The target is a BolA family transcriptional regulator.

Target sequence: MEYATRMRRKLTDALAPERLDIQDDSGRHAGHGGAHPEGETHFHVTIVSAAFAGKSRVERQRLVYDLLAQEMAERVHALGLTTLAPEEAR

Starting binder sequence: RTIAEELLEGGYPSETLAYIAYRIGQKDPDLALEVLRRADNANDLAEYLAFQVEYKGAEDPQVFLDILEALGLESPDAQEAIEELKEYVKAHQ

Computed backbone of the complex, before any changes:
């Protein structure tokens, strides 16, 4: 659970999102041997932020991957992203 | 073929399929390609796979570039992700 908390704080501080939803999907990949016992390996994150205005989808995802690079290196295997500007979320 | 069908029948999201393709692509690029071809949302796969390679590294990243080009993805987002991976491969030889 500390990874979801870390990611929430980092994303909030950097992007001031109007909406931030972090879903831990690790239960679908719980296997023996290679699975991490505390989960937190597979996430989907939905972010609505004015910081995404004028950026392509790839630029938005790279920005988020850069912000969360440490979590990706440490525990997070798969990070799904929904990145919207506020006008796209209406 | 059967592993790809099992993954798709399990309802795995695109980012998970890209992670699986990343893990297997060095040793079995044909299977990685099949996994990616069976996904319901192919538009997202290029950036997820490219970012796995760019942020976690690969022994031979050219293999993943070849896989993405074989998919024939034409959306602007997929092409942008492929161009970024090309630059990564060039920089890492």
């Amino acid at each position: 659970m500390e990874y979801a908390t870390r990611m929430r704080r980092k994303l909030t501080d950097a992007l001031a999102p109007e909406r931030l939803d972090i879903q831990d999907d690790s239960g679908r990949h719980a296997g023996h041997g290679g699975a991490h016992p505390e989960g937190e390996t597979h996430f989907h994150v939905t972010i609505v932020s004015a910081a995404f205005a004028g950026k392509s989808r790839v630029e938005r995802q790279r920005l988020v991957y850069d912000l969360l690079a440490q979590e990706m290196a440490e525990r997070v295997h798969a990070l799904g992203l929904t990145t919207l500007a506020p006008e796209e979320a209406r | 073929r059967t592993i790809a069908e099992e993954l798709l029948e399990g309802g795995y999201p695109s980012e998970t399929l890209a992670y699986i393709a990343y893990r297997i692509g060095q040793k079995d690029p044909d299977l990685a390609l099949e996994v990616l071809r069976r996904a319901d949302n192919a538009n997202d796969l290029a950036e997820y796979l490219a970012f796995q390679v760019e942020y976690k590294g690969a022994e031979d990243p050219q293999v993943f570039l070849d896989i993405l080009e074989a998919l024939g993805l034409e959306s602007p987002d997929a092409q942008e992700a492929i161009e970024e991976l090309k630059e990564y491969v060039k920089a890492h030889q």

All structures and binding effects here are model predictions, and experiments might show something different.

The first variant is Y48R/Y55I, both in the binder's helix 4. Tyr48 lies against target Gly80 and hydrogen-bonds to the backbone of target Leu81, while Tyr55 rests on target Tyr65 and hydrogen-bonds to target Arg62 and Asp66. Is predicted binding lower or higher afterwards?

Much lower, so the starting design remains the current lead. Arg48 sits near the target's Arg57, and Ile55 touches target Tyr65 and Met72 without hydrogen bonds. Charge repulsion and the lost bonds may both contribute.

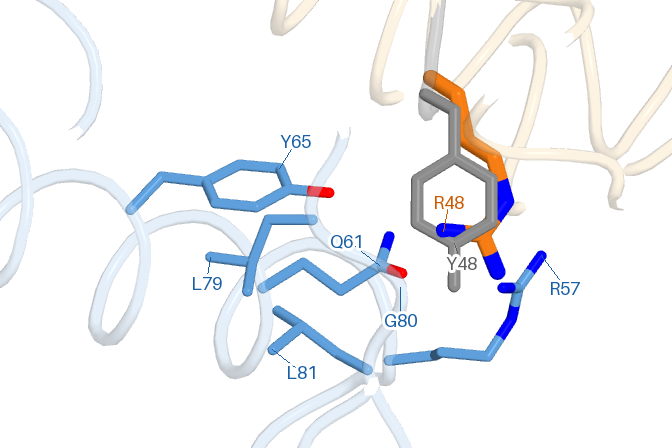
Y48R, with the old side chain gray, the new one orange, and target Arg57, Gln61, Tyr65, Gly80 and Leu81 blue. Throughout, dashed lines are the polar contacts of just the one model drawn; the text follows the consensus of the predictions, so the two can differ.

In S75D/A81L, the binder's loop residue Ser75 starts with no lasting target contact, and its Ala81, in helix 6, only grazes target Val58. Which better describes this variant, a stronger binder than the current lead or a weaker one?

A much stronger one, as modelled, and it becomes the current lead. Asp75 forms a salt bridge with target Arg57, and the binder's Leu81 settles against target Val58. Charge pairing or added nonpolar contact could be responsible, but their effects cannot be separated here.

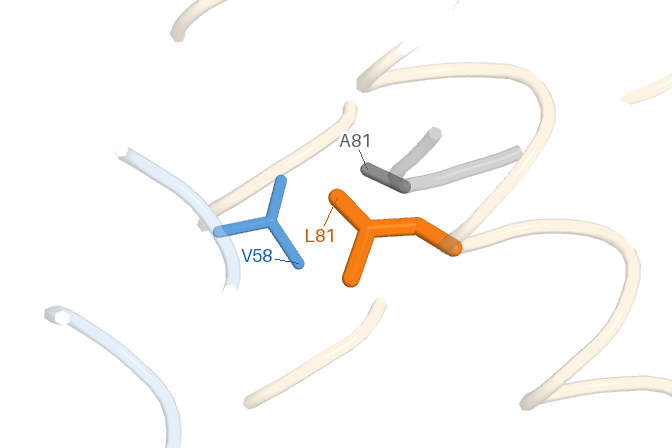
A81L beside target Val58.

The binder's Glu15, in helix 2, hydrogen-bonds to target His44 and lies along target Ala78, Leu79 and Gly80, though it is near the like charge of target Asp25. Would you expect E15T to destabilise the complex?

Yes, it is predicted to be greatly destabilised, and the change is dropped. Thr15 loses the hydrogen bond and hardly reaches the strand. Glutamate's length and bonding probably outweigh any repulsion from target Asp25.

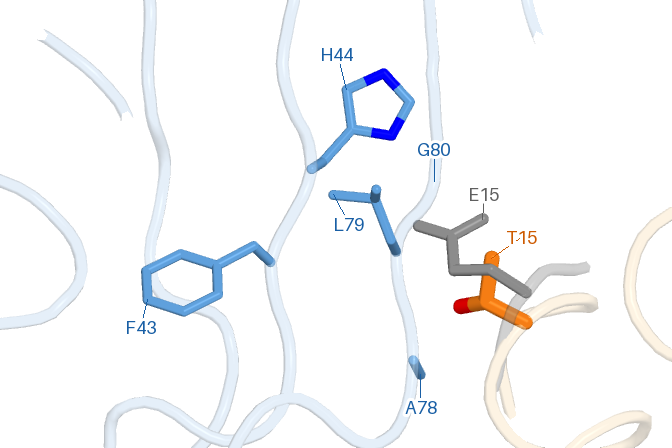
E15T beside target His44, Ala78, Leu79 and Gly80.

In helix 4, the binder's Glu47 makes a salt bridge with target Arg57. In what direction, if any, would E47I move binding?

Upward, in the prediction, making this the current lead. Ile47 rests against target Arg57, although the binder's Asp75 also loses its bridge to that residue. Arginine has a hydrocarbon stem beneath its charged tip, and covering it may be worth more than an exposed charge pair.

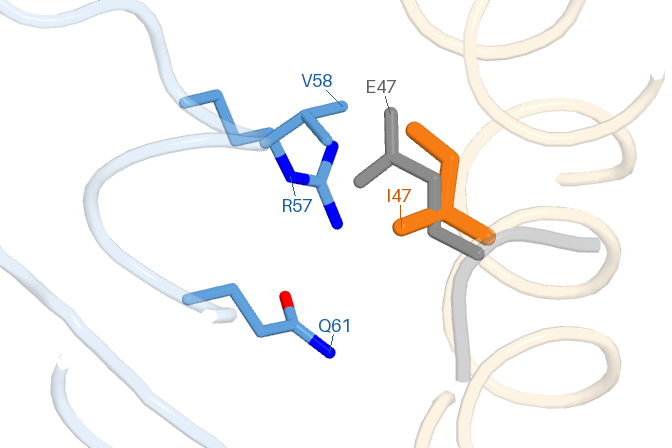
E47I beside target Arg57, Val58 and Gln61.

Y48R now comes alone, replacing the binder tyrosine that touches target Gln61 and Gly80 and bonds to the backbone of target Leu81. Does binding go down?

Yes, computed binding falls steeply, and Tyr48 stays. Arg48 gives up those contacts and brings a positive charge close to target Arg57. This change is therefore damaging by itself, probably through both poor fit and repulsion.

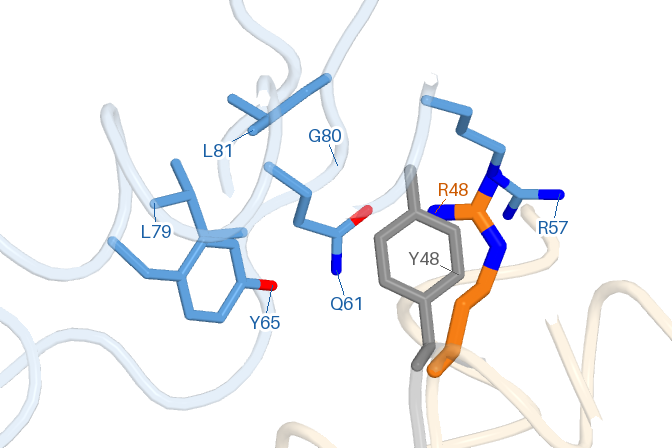
Y48R beside target Arg57, Gln61, Gly80 and Leu81.

I20S/E84W alters the binder's Ile20, which touches target His32, and its Glu84, which pairs with target Arg62. Is binding lower or higher afterwards?

Neither; the prediction is essentially the same, and the current lead stands. Ser20 makes no lasting contact, and Trp84 only brushes target Arg62. This suggests that neither original contact is essential.

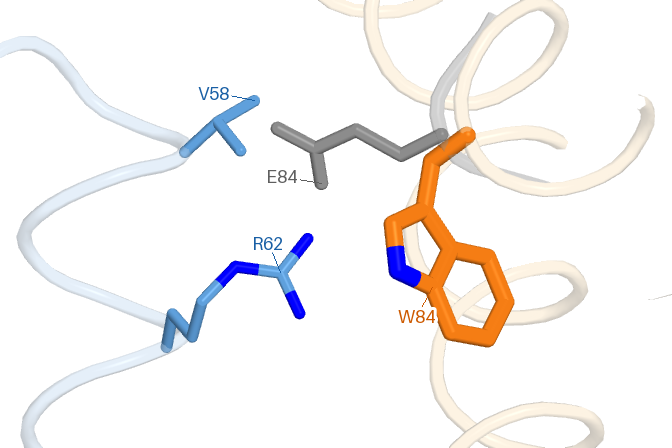
E84W beside target Val58 and Arg62.

Y55D replaces the binder tyrosine that lies on target Tyr65 and Asp66 and hydrogen-bonds to target Arg62 and Asp66. Is this a stronger binder than the current lead, or a weaker one?

A weaker one, by prediction, so it is set aside. Asp55 makes only glancing contact with target Tyr65 and loses the hydrogen bonds. An acid might seem a good partner for target Arg62, but aspartate is probably too short to span this helix surface.

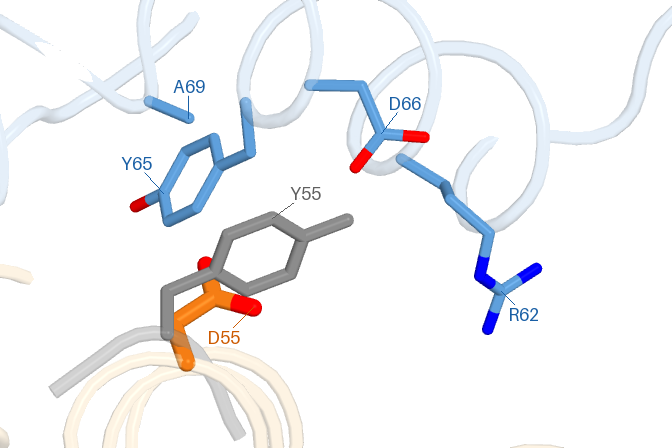
Y55D beside target Arg62, Tyr65, Asp66 and Ala69.

I47W/E84Y puts aromatic rings in place of the binder's Ile47, which leans on target Arg57, and Glu84, which bridges to target Arg62. Would you expect this to destabilise the complex?

Yes, the modelled complex is far less stable, and neither change is kept. Trp47 touches target Arg57 and Val58, and Tyr84 touches target Val58 and Arg62, while the binder's Tyr55 loses its bond to that Arg62. The bulky rings may crowd the site, though the new contacts alone do not explain so large a loss.

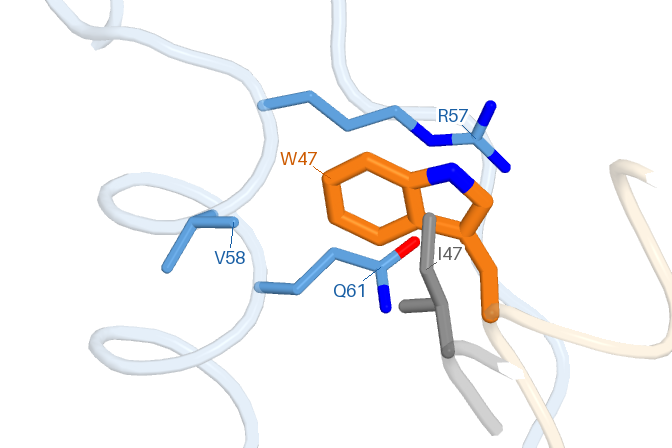
I47W beside target Arg57, Val58 and Gln61.

I47T/E54M changes the binder's Ile47, still against target Arg57, along with its Glu54, a salt-bridge partner of target Arg62. Which way, if any, would binding move?

Downward, as computed, leaving the current lead in place. Thr47 just skims target Gln61, Met54 finds no steady partner, and the binder's Glu80 now pairs with target Arg62. Reduced cover of target Arg57 is a plausible cause, although the two changes come together.

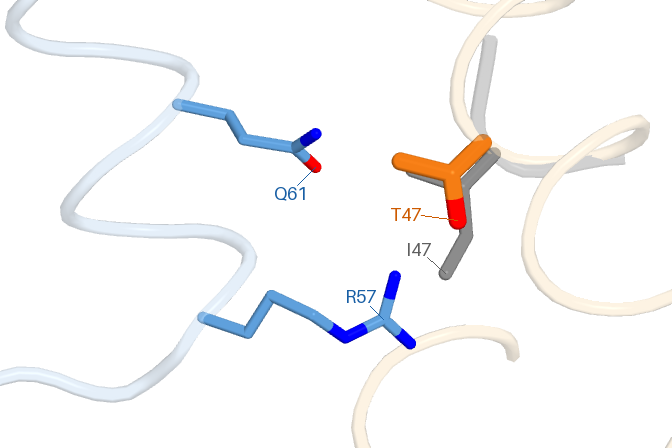
I47T beside target Arg57 and Gln61.

E54M/E83K again replaces the binder's Glu54, paired with target Arg62, this time alongside its Glu83, which has no regular target contact. Does binding drop?

No, predicted binding stays level, and the current lead is retained. Neither Met54 nor Lys83 engages the target, and the binder's Glu80 again picks up target Arg62, perhaps compensating. That points toward I47T as the costlier change in the previous variant, without proving it.

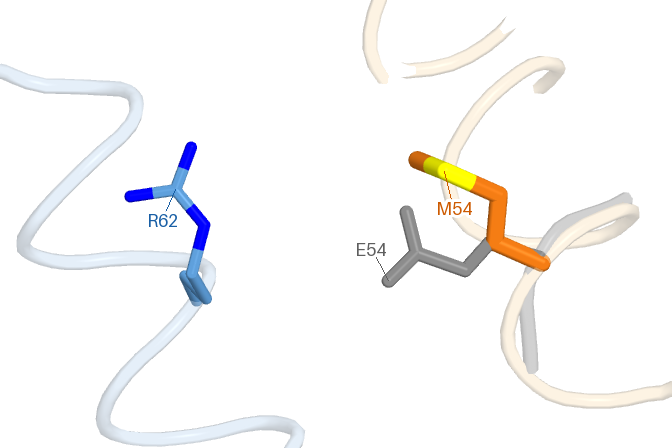
E54M beside target Arg62.

L7N/Y48L changes the binder's Leu7, in helix 1 and lightly touching target His32, and its Tyr48, which contacts target Gln61, Gly80 and Leu81. Does binding end up lower or higher?

Far lower in the model, so both changes are discarded. Asn7 has no stable contact, and Leu48 only grazes target Gln61, Tyr65 and Leu79. Leucine lacks the reach and the hydroxyl needed for the backbone hydrogen bond, which suggests that nonpolar character is not enough here. An effect of Asn7 on the binder's fold is also possible.

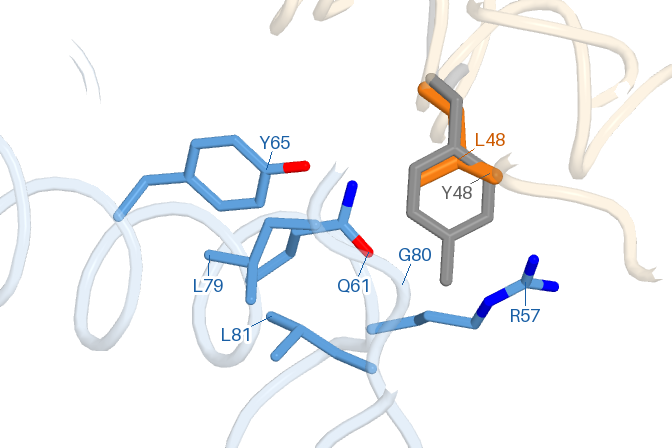
Y48L beside target Gln61, Tyr65, Leu79, Gly80 and Leu81.

E54D shortens the binder's Glu54, partner to target Arg62, by one carbon. Does that make a stronger binder or a weaker one?

Neither; it is predicted to bind equivalently, and Glu54 stays. Asp54 keeps the salt bridge, and elsewhere the binder's Arg23 gains a hydrogen bond to the backbone of target His32. The flexible target Arg62 can presumably meet either acid.

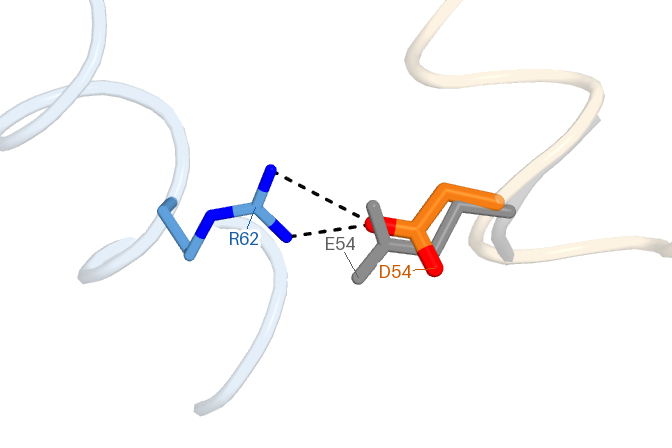
E54D beside target Arg62.

The binder's Ala21 sits in helix 2 with no persistent target contact. Would you expect A21L to destabilise the complex?

No, its computed stability is about the same, and the change is not carried forward. Leu21 does not engage the target either, so its extra nonpolar surface probably adds nothing to the interface.

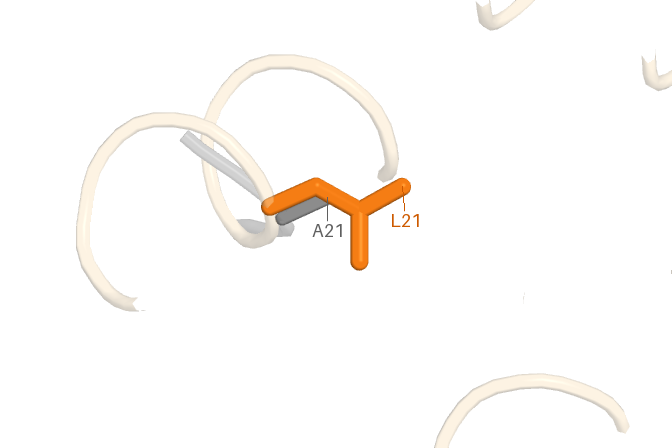
A21L, with no target residue near enough to be drawn.

Y19R/F51M replaces two binder rings. Tyr19 rests on target His77, and Phe51, in helix 4, nestles among target Val58, Gln61, Arg62 and Tyr65. In what direction, if any, would binding shift?

Sharply downward, by prediction, and the current lead holds. Arg19 touches target His77 and Ala78, while Met51 keeps the other contacts of Phe51 but misses target Val58. A flexible methionine may fill this space less well than a flat ring, though Arg19 could share the blame.

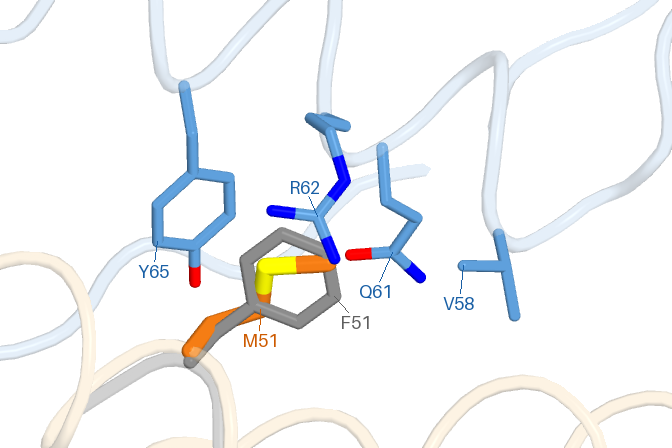
F51M beside target Val58, Gln61, Arg62 and Tyr65.

K56M/L81A alters the binder's Lys56, which touches target His77 and hydrogen-bonds to the backbone at target Met72 and Val76. It also returns the binder's Leu81, lying against target Val58, to alanine. Does binding go down?

No, predicted binding goes up instead, and this becomes the current lead. Met56 stays against target His77 without the hydrogen bonds, and Ala81 scarcely reaches target Val58. The binder's Tyr55 gains contact with target Ala69, and its Glu80 bonds to target Ser56. Methionine may avoid the cost of stripping water from a charged lysine, but neither change is tested alone.

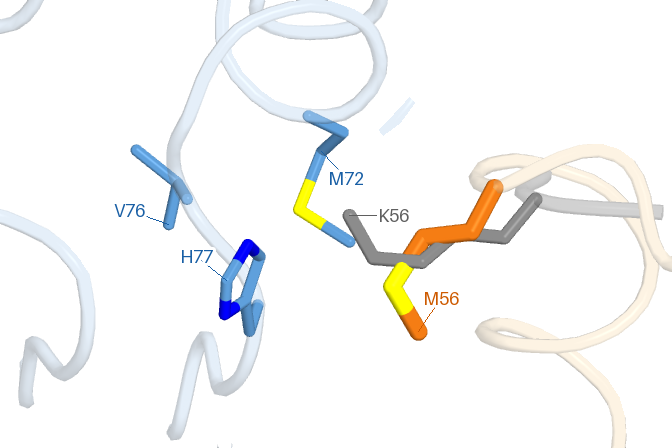
K56M beside target Met72, Val76 and His77.

I20V/F51V shrinks the binder's Ile20, now without a steady target contact, and its Phe51, still set among target Val58, Gln61, Arg62 and Tyr65. Is binding lower or higher with these valines?

Much lower, as modelled, so neither is adopted. Val20 remains disengaged, and Val51 reaches only target Gln61 and Tyr65. The binder's Tyr55 also loses its hold on target Arg62 and Ala69. The missing ring is the likelier cause, since the contacts at position 20 do not change.

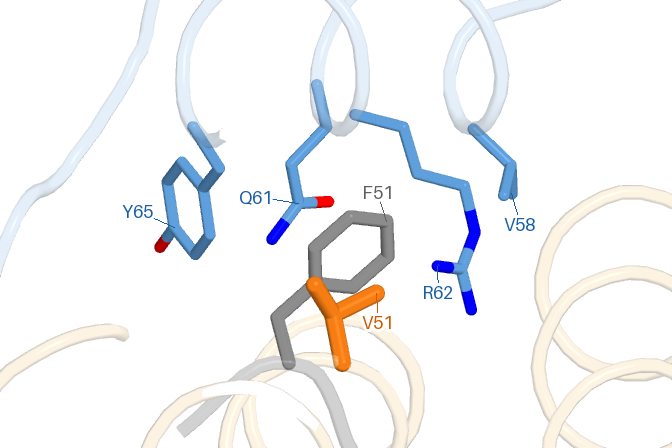
F51V beside target Val58, Gln61, Arg62 and Tyr65.

G11H/T16Y enlarges the binder's Gly11, a loop residue with no lasting target contact, and its Thr16, which touches target His29 and His42 from helix 2. Which fits this variant better, stronger or weaker?

Neither; its computed binding is about equal, and the current lead is unchanged. His11 finds no partner. Tyr16 keeps both histidine contacts and bonds to the backbone of target His29, but the binder's Glu15 loses its bond to target His44. The gain and loss may cancel.

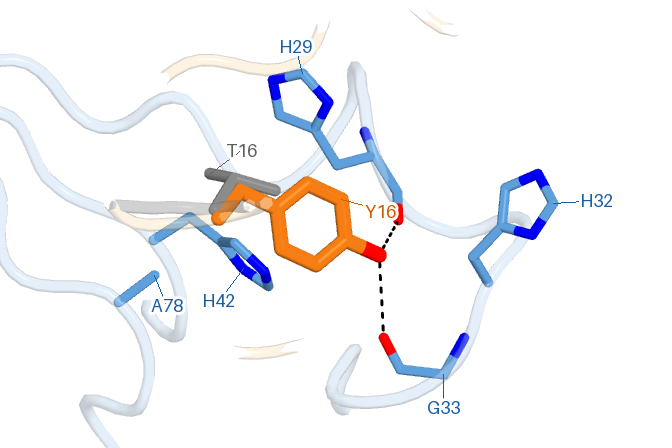
T16Y beside target His29, His32, Gly33, His42 and Ala78.

The best design overall carries E47I/K56M/S75D and is predicted to bind far better than the start, with a confidently modelled interface.

Final binder sequence: RTIAEELLEGGYPSETLAYIAYRIGQKDPDLALEVLRRADNANDLAIYLAFQVEYMGAEDPQVFLDILEALGLEDPDAQEAIEELKEYVKAHQ

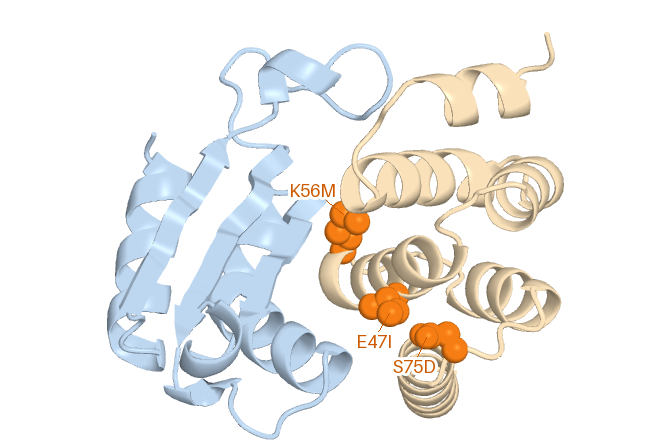
The final complex, with the target pale blue, the binder pale orange and side chains that differ from the start as orange spheres.

For this target, the predictions favor a row of aromatic side chains on the binder's helix 4. Tyr48 reaches the backbone of target Leu81, Phe51 fills the space among target Val58, Gln61, Arg62 and Tyr65, and Tyr55 covers target Tyr65 while bonding to target Arg62 and Asp66. Single changes support both tyrosines, whereas the case for Phe51 rests on paired ones. On helix 2, the binder does better with the long, polar Glu15, which reaches target His44 and the neighboring strand.

Around this core, the predictions favor medium-sized nonpolar side chains, with Ile47 against target Arg57 and, less certainly, Met56 against target His77. The binder's Asp75 arrives with a large predicted gain, but its salt bridge does not persist and its own role is unresolved. Binder positions 16, 20, 21 and 54 appear to tolerate the changes tried.

The predictions argue against arginine at binder position 48, near target Arg57, against shorter side chains at positions 15, 48, 51 and 55, and against large rings at 47 and 84 together.